Researcher: Which surface of the target, a bacterial FeoA-like iron transporter domain, does this antibody Fv cover?

Target: MHNREDIIPLAELRAGQKARVIYTSVYGRGLLQHLADMGISEGSEIEVIAPGRPGPFLIEIKNTSLAIGQGIANKIMVDQKV

Starting design: VH: DVQLQQSGAELVRPGASVKLSCKASGYTFTYQFFHWVKQTPVHGLEWIGAIFLYNGNNAYSQKFKGKATKTADKSSSTAYMELRSLTSEDSAVYYCTIFTIRHFYLAYWGQGTLVTVSS VL: DIVMTQSPKSMSMSVGERVTLSCKASENVNNFLSWYQQKPEQSPKLLIYGASSRYTGVPDRFTGSGSATDFTLTLSSVQAEDLADYYCGQAFDPPLTFGAGTKLELK

The two are predicted to dock like this:
């Protein structure tokens, strides 16, 4: 029904890649609330600044840089296409 | 089309363990959540948990932590669930199913695996 | 956990009658509500997702409605092949939970 090849974990993106956030309920509403508190909502456009190894995963959203733990970056699903 | 083929029925003794499998075919399933659902007459449909095939990330119902362990082999598009320390309450049909992220529903279901725990 | 309550528990109907099944959630699940059909010895099959969207191949006599906590599945004209158990399930917040089901029988 939909193209699942385009939805991957944020943690799989490289520096400079852009994507749109897709919410999923699999990891619970607590994760979704935490993302919302950081300004990351359904449909947010993001760019990866640094994937971090070691250290946090860095992204840019609305001209603001955010640091995200690797565990959370593995649970944020993103769409690189429509 | 998508098919989920589950392993065959199991007849086991209390205290034993069993490992169930669910193989997906019809698509490349690298970026899929496989879910496991238990069905009994008494409790109906109960969600056990999910595993993301690509990276092995797990989500569990609190009720099933310690009872069920989920793993996956992305090269064969196969999800596994091991049930340990079996009791008669674990006798059930166990389904694997695939969750559709964009629409939040369980579209593809395996045929189910009957597990019977008896002395 | 979000508790899903279905009513009635069972229902006997004649072919051609209109059937309405109820599903109530203990908390707001927005529209993350699906309806499943299960015939004897078979796996559940998805009928309705997003509260009101019919899945591919589902006849238009099946209509889902409602939002938030109160949901309805309506069959406009019951057919013999519609004999089954019907379950609602929410995917708003884990654990994913299902109603106890409604059994639809023909007279």
């Amino acid at each position: 029904m939909h193209n699942r090849e385009d939805i991957i974990p944020l943690a799989e993106l490289r520096a400079g890649q852009k994507a749109r956030v897709i919410y999923t309920s699999v990891y619970g509403r607590g994760l979704l609330q935490h993302l919302a508190d950081m300004g990351i909502s359904e449909g947010s456009e993001i760019e990866v600044i640094a994937p971090g190894r070691p250290g946090p995963f860095l992204i840019e959203i609305k001209n603001t840089s955010l640091a995200i733990g690797q565990g959370i970056a593995n649970k944020i699903m993103v769409d690189q296409k429509v | 089309d998508v098919q989920l083929q589950q392993s065959g029925a199991e007849l086991v003794r209390p205290g034993a363990s069993v490992k169930l499998s669910c193989k997906a075919s019809g698509y490349t399933f690298t970026y899929q959540f496989f879910h496991w659902v238990k069905q009994t007459p008494v409790h109906g449909l109960e969600w056990i948990g999910a595993i993301f095939l690509y990276n092995g990330n797990n989500a569990y119902s609190q009720k099933f932590k310690g009872k069920a362990t989920k793993t996956a082999d992305k090269s064969s598009s196969t999800a596994y669930m091991e049930l340990r320390s079996l009791t008669s309450e674990d006798s059930a049909v166990y389904y694997c199913t695939i969750f559709t992220i964009r629409h939040f529903y369980l579209a593809y279901w395996g045929q189910g695996t009957l597990v019977t725990v008896s002395s | 956990d979000i508790v899903m309550t279905q009513s009635p528990k069972s229902m006997s109907m004649s072919v051609g009658e209109r059937v309405t099944l109820s599903c109530k959630a203990s908390e707001n699940v927005n529209n993350f509500l699906s309806w499943y059909q299960q015939k004897p010895e078979q796996s559940p099959k998805l009928l309705i997702y997003g509260a009101s969207s019919r899945y591919t191949g589902v006849p238009d006599r099946f209509t889902g409605s409602g939002s938030a906590t109160d949901f309805t599945l309506t069959l406009s004209s019951v057919q013999a092949e519609d004999l089954a158990d019907y379950y609602c399930g929410q995917a708003f917040d884990p654990p994913l939970t299902f109603g106890a089901g409604t059994k639809l029988e023909l007279k």

Modeller: The loop from Ile22 to Gly28, the strand residues Ile7, Ile8, Pro9 and Met77, and charged neighbours such as Glu12, Arg29 and Asp79. I label antibody residues heavy or light, numbered sequentially along each chain; unlabelled residues are the target's. All structures and outcomes here are computed, not measured.

Researcher: What does heavy Tyr31Ala + Tyr105His do?

Modeller: It is predicted to diminish binding, and we keep the starting design. In CDR-H1, heavy Tyr31 rests against Ile8, while heavy Tyr105 in CDR-H3 has no steady partner. The variant has no reliable pose, so the loss of the ring on Ile8 is only a plausible cause.

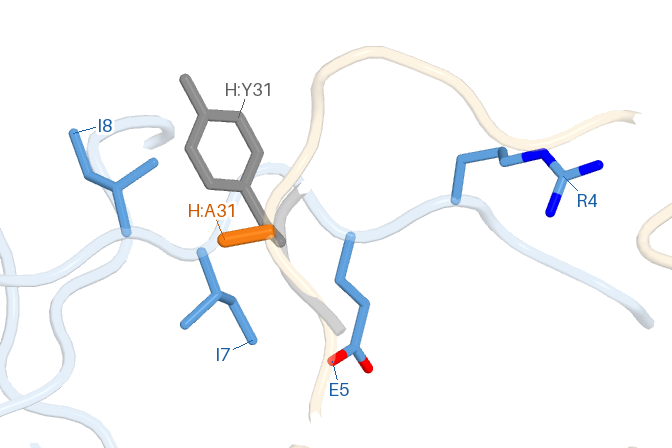
Heavy Tyr31Ala near Ile7 and Ile8, with the old side chain gray, the new one orange and target residues blue. Here and below, any dashes link polar atoms that lie close in one sampled model; the text counts only contacts that most of the models share.

Researcher: And heavy Phe29Tyr + Ile101Val + light Asp93Val?

Modeller: This is a better predicted binder and becomes the best design so far. The pose shifts. Heavy Tyr29 packs against Glu5 and hydrogen-bonds to the Ile7 backbone, where phenylalanine had no steady contact. Heavy Val101 trades Ile7 for the similarly hydrophobic Ile22 and Met77. In CDR-L3, light Val93 only grazes Arg29, losing the aspartate's hydrogen bond to that backbone. No single replacement can take the credit.

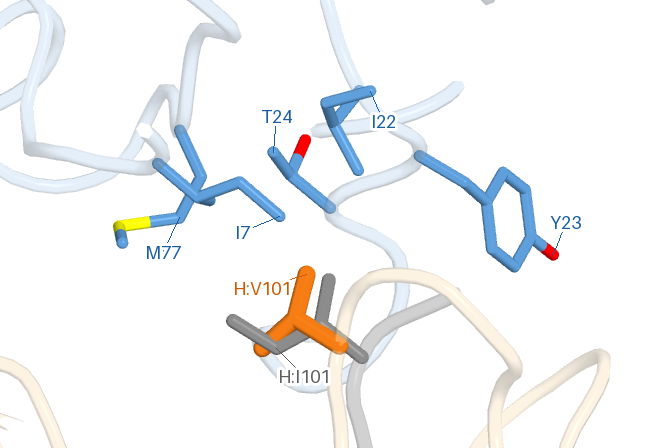
Heavy Ile101Val with Ile7, Ile22 and Met77.

Researcher: What about heavy Tyr29Arg + Phe52Leu + light Pro94Ile?

Modeller: That combination is predicted to be damaging, and no dependable pose emerges. It removes the heavy Tyr29 ring from Glu5, the CDR-H2 ring of heavy Phe52 from Pro9 and Met77, and light Pro94 from Ser25, Val26 and Gly28. Any of these losses could matter.

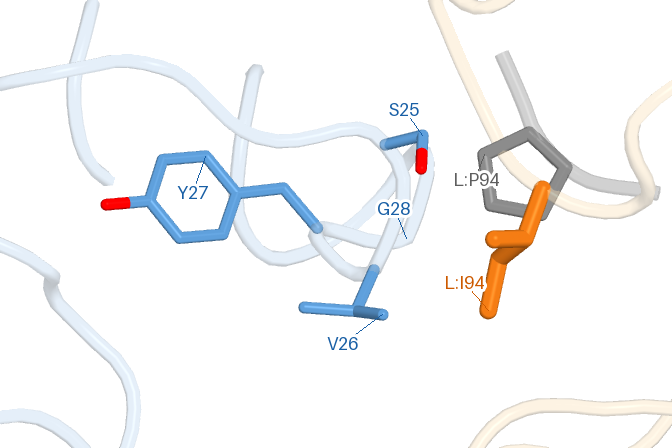
Light Pro94Ile beside the loop from Ser25 to Gly28.

Researcher: How does heavy Tyr29His + Tyr31Trp + Arg102His fare?

Modeller: It is a far poorer predicted binder, with no trustworthy placement. Histidine probably cannot replace the salt bridge from heavy Arg102 to Asp79, and tryptophan may fit Ile8 and Pro9 less well than heavy Tyr31. The contacts of heavy Tyr29 are also at stake.

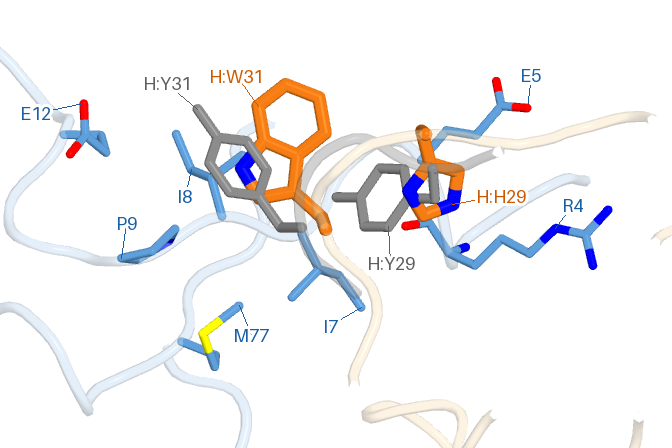
Heavy Tyr31Trp + Tyr29His near Glu5, Ile7, Ile8 and Pro9.

Researcher: What happens with heavy Thr100Asp + light Pro94Gly + Leu96Phe?

Modeller: They are predicted to boost binding, and all carry forward. Light Gly94 exchanges proline's packing for a backbone-to-backbone hydrogen bond with Ser25; glycine offers the amide hydrogen that proline lacks. Light Phe96 reaches the hydrophobic Val26, which leucine did not, and so does framework heavy Trp47. Heavy position 100 has no steady contact either way, and the Asp79 salt bridge drops out.

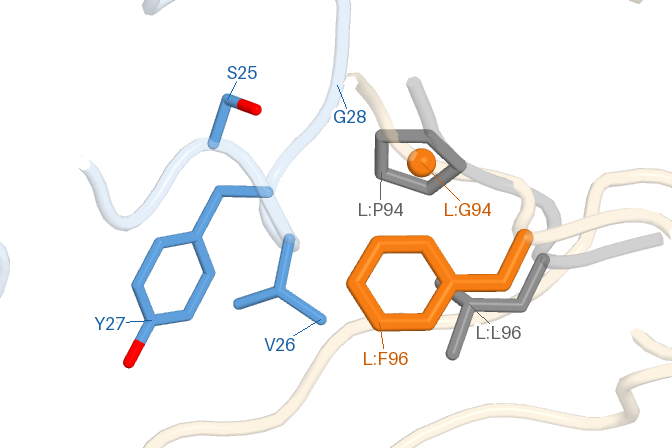
Light Pro94Gly + Leu96Phe beside Ser25 and Val26.

Researcher: And heavy Phe52His + light Gly94Asp + Phe96Ala?

Modeller: Predicted binding is sharply diminished, and the pose is uncertain. Heavy Phe52 gives way to a polar ring by Pro9 and Met77, light Phe96 no longer covers Val26, and light position 94 gains a charge where the backbones meet. Each could suit this surface poorly.

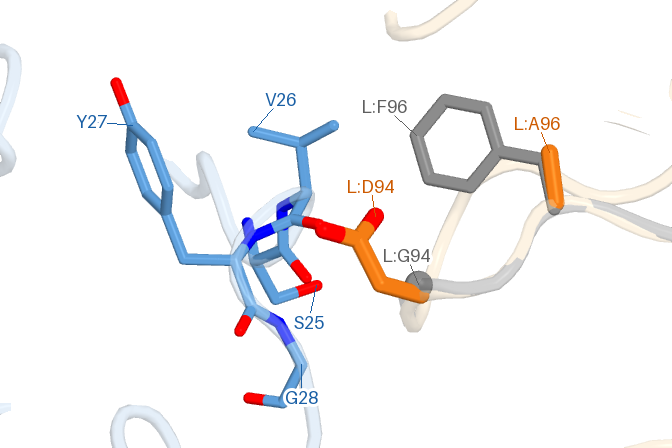
Light Gly94Asp + Phe96Ala near Ser25 and Val26, with the variant laid onto the earlier pose.

Researcher: What of heavy Ala59Tyr + light Gly94Glu?

Modeller: The pair is predicted to be very damaging. Heavy Ala59 in CDR-H2 sits against Val26 and Tyr27, and light Gly94 against Ser25. Larger side chains may crowd this loop, though there is no reliable pose to confirm it.

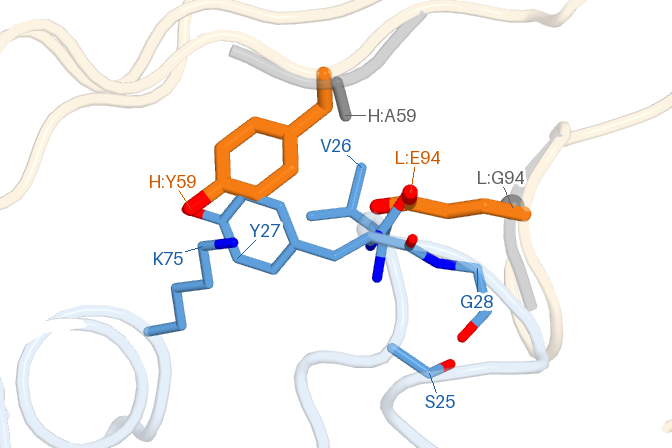
Light Gly94Glu + heavy Ala59Tyr around Ser25, Val26 and Tyr27, with the variant laid onto the earlier pose.

Researcher: How about heavy Asn57Trp + light Phe32Ala?

Modeller: This variant is a much poorer predicted binder. In CDR-H2, heavy Trp57 keeps the asparagine's contact with Lys75 but leaves Tyr27 for Gly71. In CDR-L1, light Ala32 loses the ring's packing against Tyr23. Contact with both target tyrosines suffers, which may explain the drop.

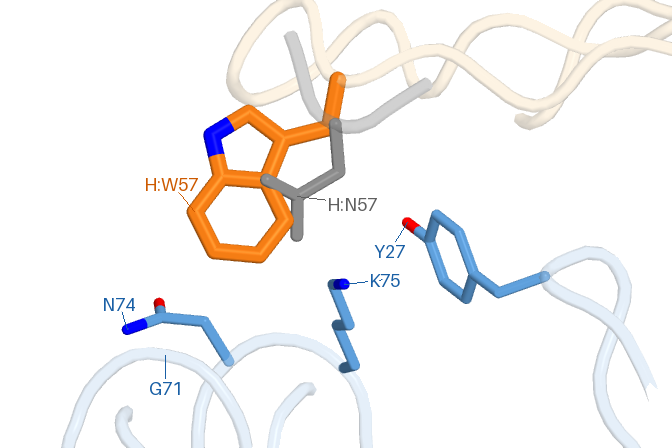
Heavy Asn57Trp among Tyr27, Gly71 and Lys75.

Researcher: What does heavy Tyr29Asn + Asn58Asp + Val101Gly give?

Modeller: It is predicted to diminish binding greatly, and the pose moves. Heavy Asn29 loses the hydrogen bond to Ile7 and merely brushes Asp6. Heavy Gly101 has no side chain to set against Met77, and heavy position 58 skims Tyr27 either way. Thinner packing is a likely contributor.

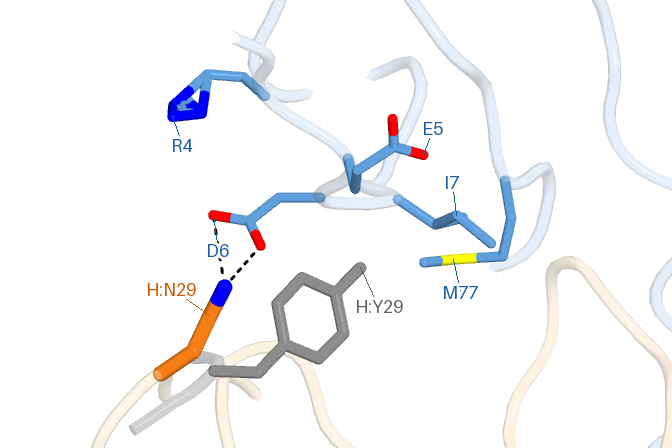
Heavy Tyr29Asn near Glu5, Asp6 and Ile7.

Researcher: And heavy Tyr29His + Asn57Thr + light Phe32Asn?

Modeller: These are predicted to be tolerated, and the best design so far stays. Heavy Thr57 keeps Tyr27 and Lys75, while heavy His29 and light Asn32 lose their contacts with Ile7 and Tyr23. Those contacts therefore look dispensable here, pointing suspicion at the other replacements in the earlier variants with heavy His29 or light Ala32.

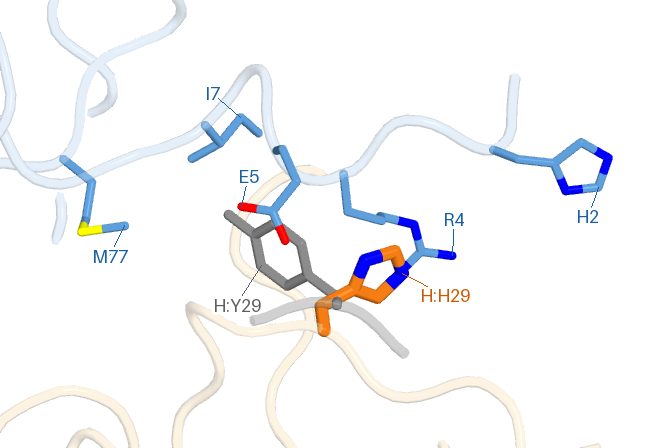
Heavy Tyr29His near Arg4, Glu5 and Ile7.

Researcher: What comes of heavy Phe104Arg + Tyr105Arg?

Modeller: The pair is predicted to be advantageous and gives the new best design so far. Heavy Phe104 packed against Ile22 and Tyr23. Heavy Arg104 keeps Tyr23, hydrogen-bonds to Ser25 and forms a salt bridge with Glu42, suggesting that this edge suits a polar group. Heavy Arg105 has no steady contact, so its share is unclear. Heavy Arg102 regains Asp79.

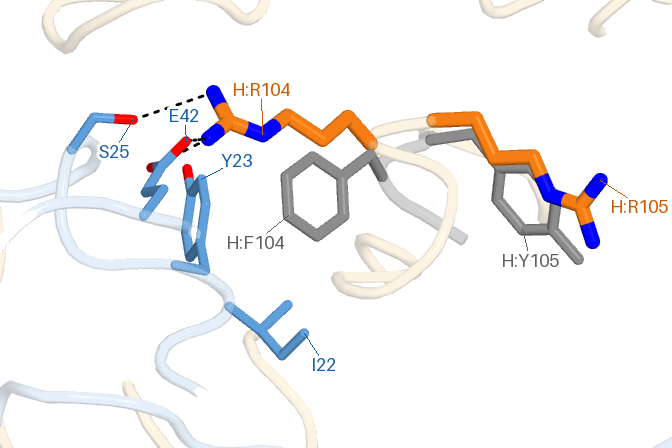
Heavy Phe104Arg + Tyr105Arg with Tyr23, Ser25 and Glu42.

Researcher: How does heavy Phe99Met + light Gly94Thr compare?

Modeller: It is a poorer predicted binder. Heavy Met99 in CDR-H3 loses the ring's contact with Tyr23. Light Thr94 touches Val26 but gives up the backbone bond to Ser25, and light Val93 slips off Ser25 and Gly28. Even a small side chain may hold the backbones apart.

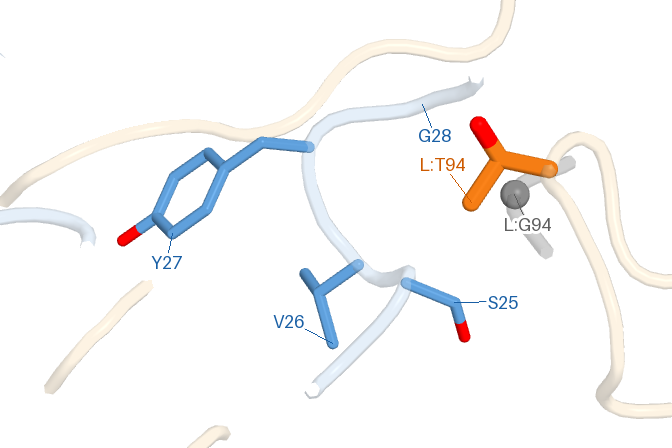
Light Gly94Thr beside Ser25 and Val26.

Researcher: What about heavy Arg104Phe + light Gly94Pro?

Modeller: Restoring these starting residues is predicted to be highly damaging. Heavy Phe104 retains Tyr23 but cannot bond to Ser25 or Glu42. Light Pro94 packs along the loop without glycine's hydrogen bond. Light Ala91 picks up a bond to Ser25, which apparently does not compensate.

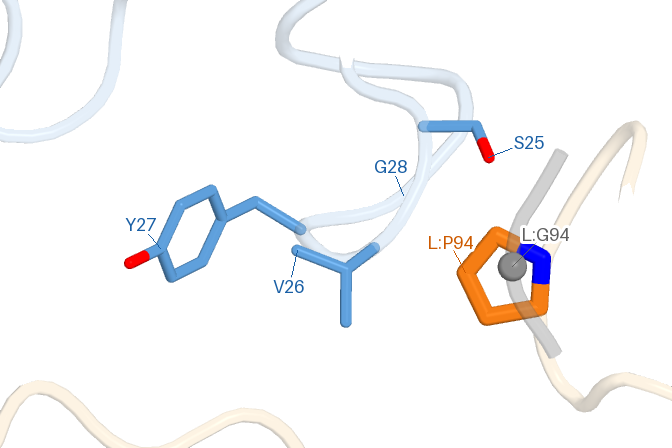
Light Gly94Pro against Ser25, Val26 and Gly28.

Researcher: And heavy Arg104Gln + light Phe32Tyr?

Modeller: Together they are predicted to boost binding, and both are kept. Heavy Gln104 gives up Ser25 and Glu42 but still packs against Tyr23 and hydrogen-bonds to its backbone. Light Tyr32, where phenylalanine had lost steady contact, meets Tyr23 and hydrogen-bonds to Glu42, as its added hydroxyl allows. Light Phe92 also engages Tyr23. The salt bridge thus seems replaceable by neutral hydrogen bonds.

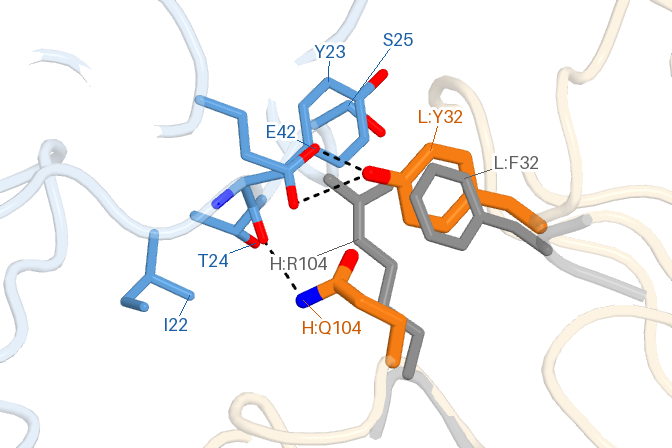
Heavy Arg104Gln + light Phe32Tyr around Tyr23 and Glu42.

Researcher: What does heavy Phe52Leu + light Phe92Met + Phe96Trp do?

Modeller: Predicted binding diminishes. Heavy Leu52 keeps Met77 but loses Pro9. Light Met92 holds its backbone bond to Tyr23, yet loses the packing there and the bond to Ser25. Light Trp96 stays on Val26 and bonds to Ser25, but the losses seem to outweigh that.

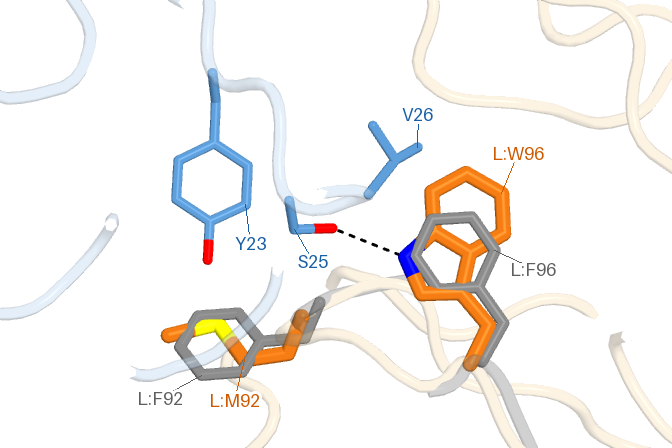
Light Phe92Met + Phe96Trp with Tyr23, Ser25 and Val26.

Researcher: And heavy Tyr31Gln + Arg102His?

Modeller: The result is a far poorer predicted binder. Heavy Gln31 leaves Ile8 and Pro9 for Ile7. Heavy His102 touches Arg4 and Ile7 but lacks the Asp79 salt bridge. An earlier variant improves despite losing that bridge, so it may not be the whole explanation.

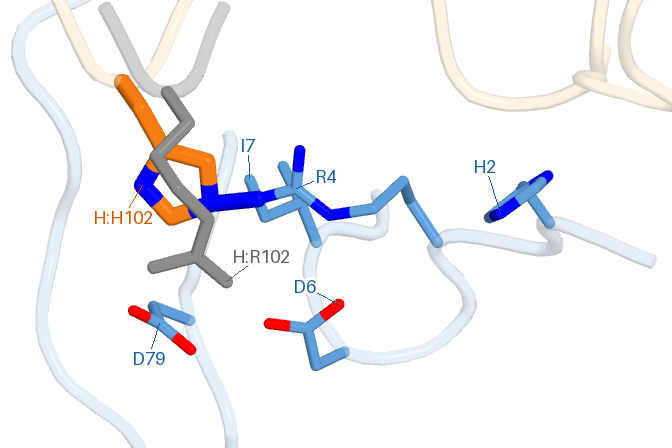
Heavy Arg102His near Arg4, Ile7 and Asp79.

Researcher: Which design is best overall?

Modeller: The one with heavy Phe29Tyr + Thr100Asp + Ile101Val + Phe104Gln + Tyr105Arg and light Phe32Tyr + Asp93Val + Pro94Gly + Leu96Phe. It is a far better predicted binder than the start, with a confidently modelled interface.

Final design: VH: DVQLQQSGAELVRPGASVKLSCKASGYTYTYQFFHWVKQTPVHGLEWIGAIFLYNGNNAYSQKFKGKATKTADKSSSTAYMELRSLTSEDSAVYYCTIFDVRHQRLAYWGQGTLVTVSS VL: DIVMTQSPKSMSMSVGERVTLSCKASENVNNYLSWYQQKPEQSPKLLIYGASSRYTGVPDRFTGSGSATDFTLTLSSVQAEDLADYYCGQAFVGPFTFGAGTKLELK

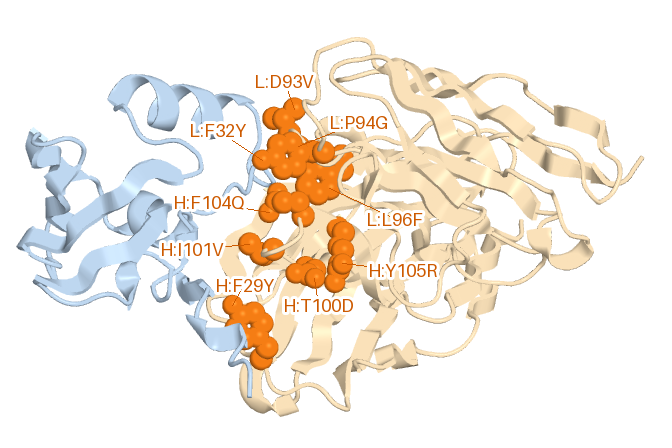
The final complex, with the target pale blue, the binder pale orange and side chains that differ from the start as orange spheres.

Researcher: So what does this target want from a binder?

Modeller: The predictions favor close backbone pairing with the Tyr23 to Ser25 stretch, through light Phe92, Val93 and Gly94. They favor hydrogen-bonding side chains at heavy 104 and light 32, by Tyr23 and Glu42. Hydrophobic patches suit rings: light Phe96 and heavy Trp47 on Val26, heavy Phe33 and Phe52 on Met77, and heavy Tyr31 on Ile8 and Pro9. Heavy Val101 adds packing on Met77, and heavy Arg102 complements Asp79.

They disfavor replacing light Gly94, adding bulk at heavy 57 or 59, and giving up heavy Tyr31, Phe52 or Arg102. These replacements all come in combinations, so each preference remains an inference.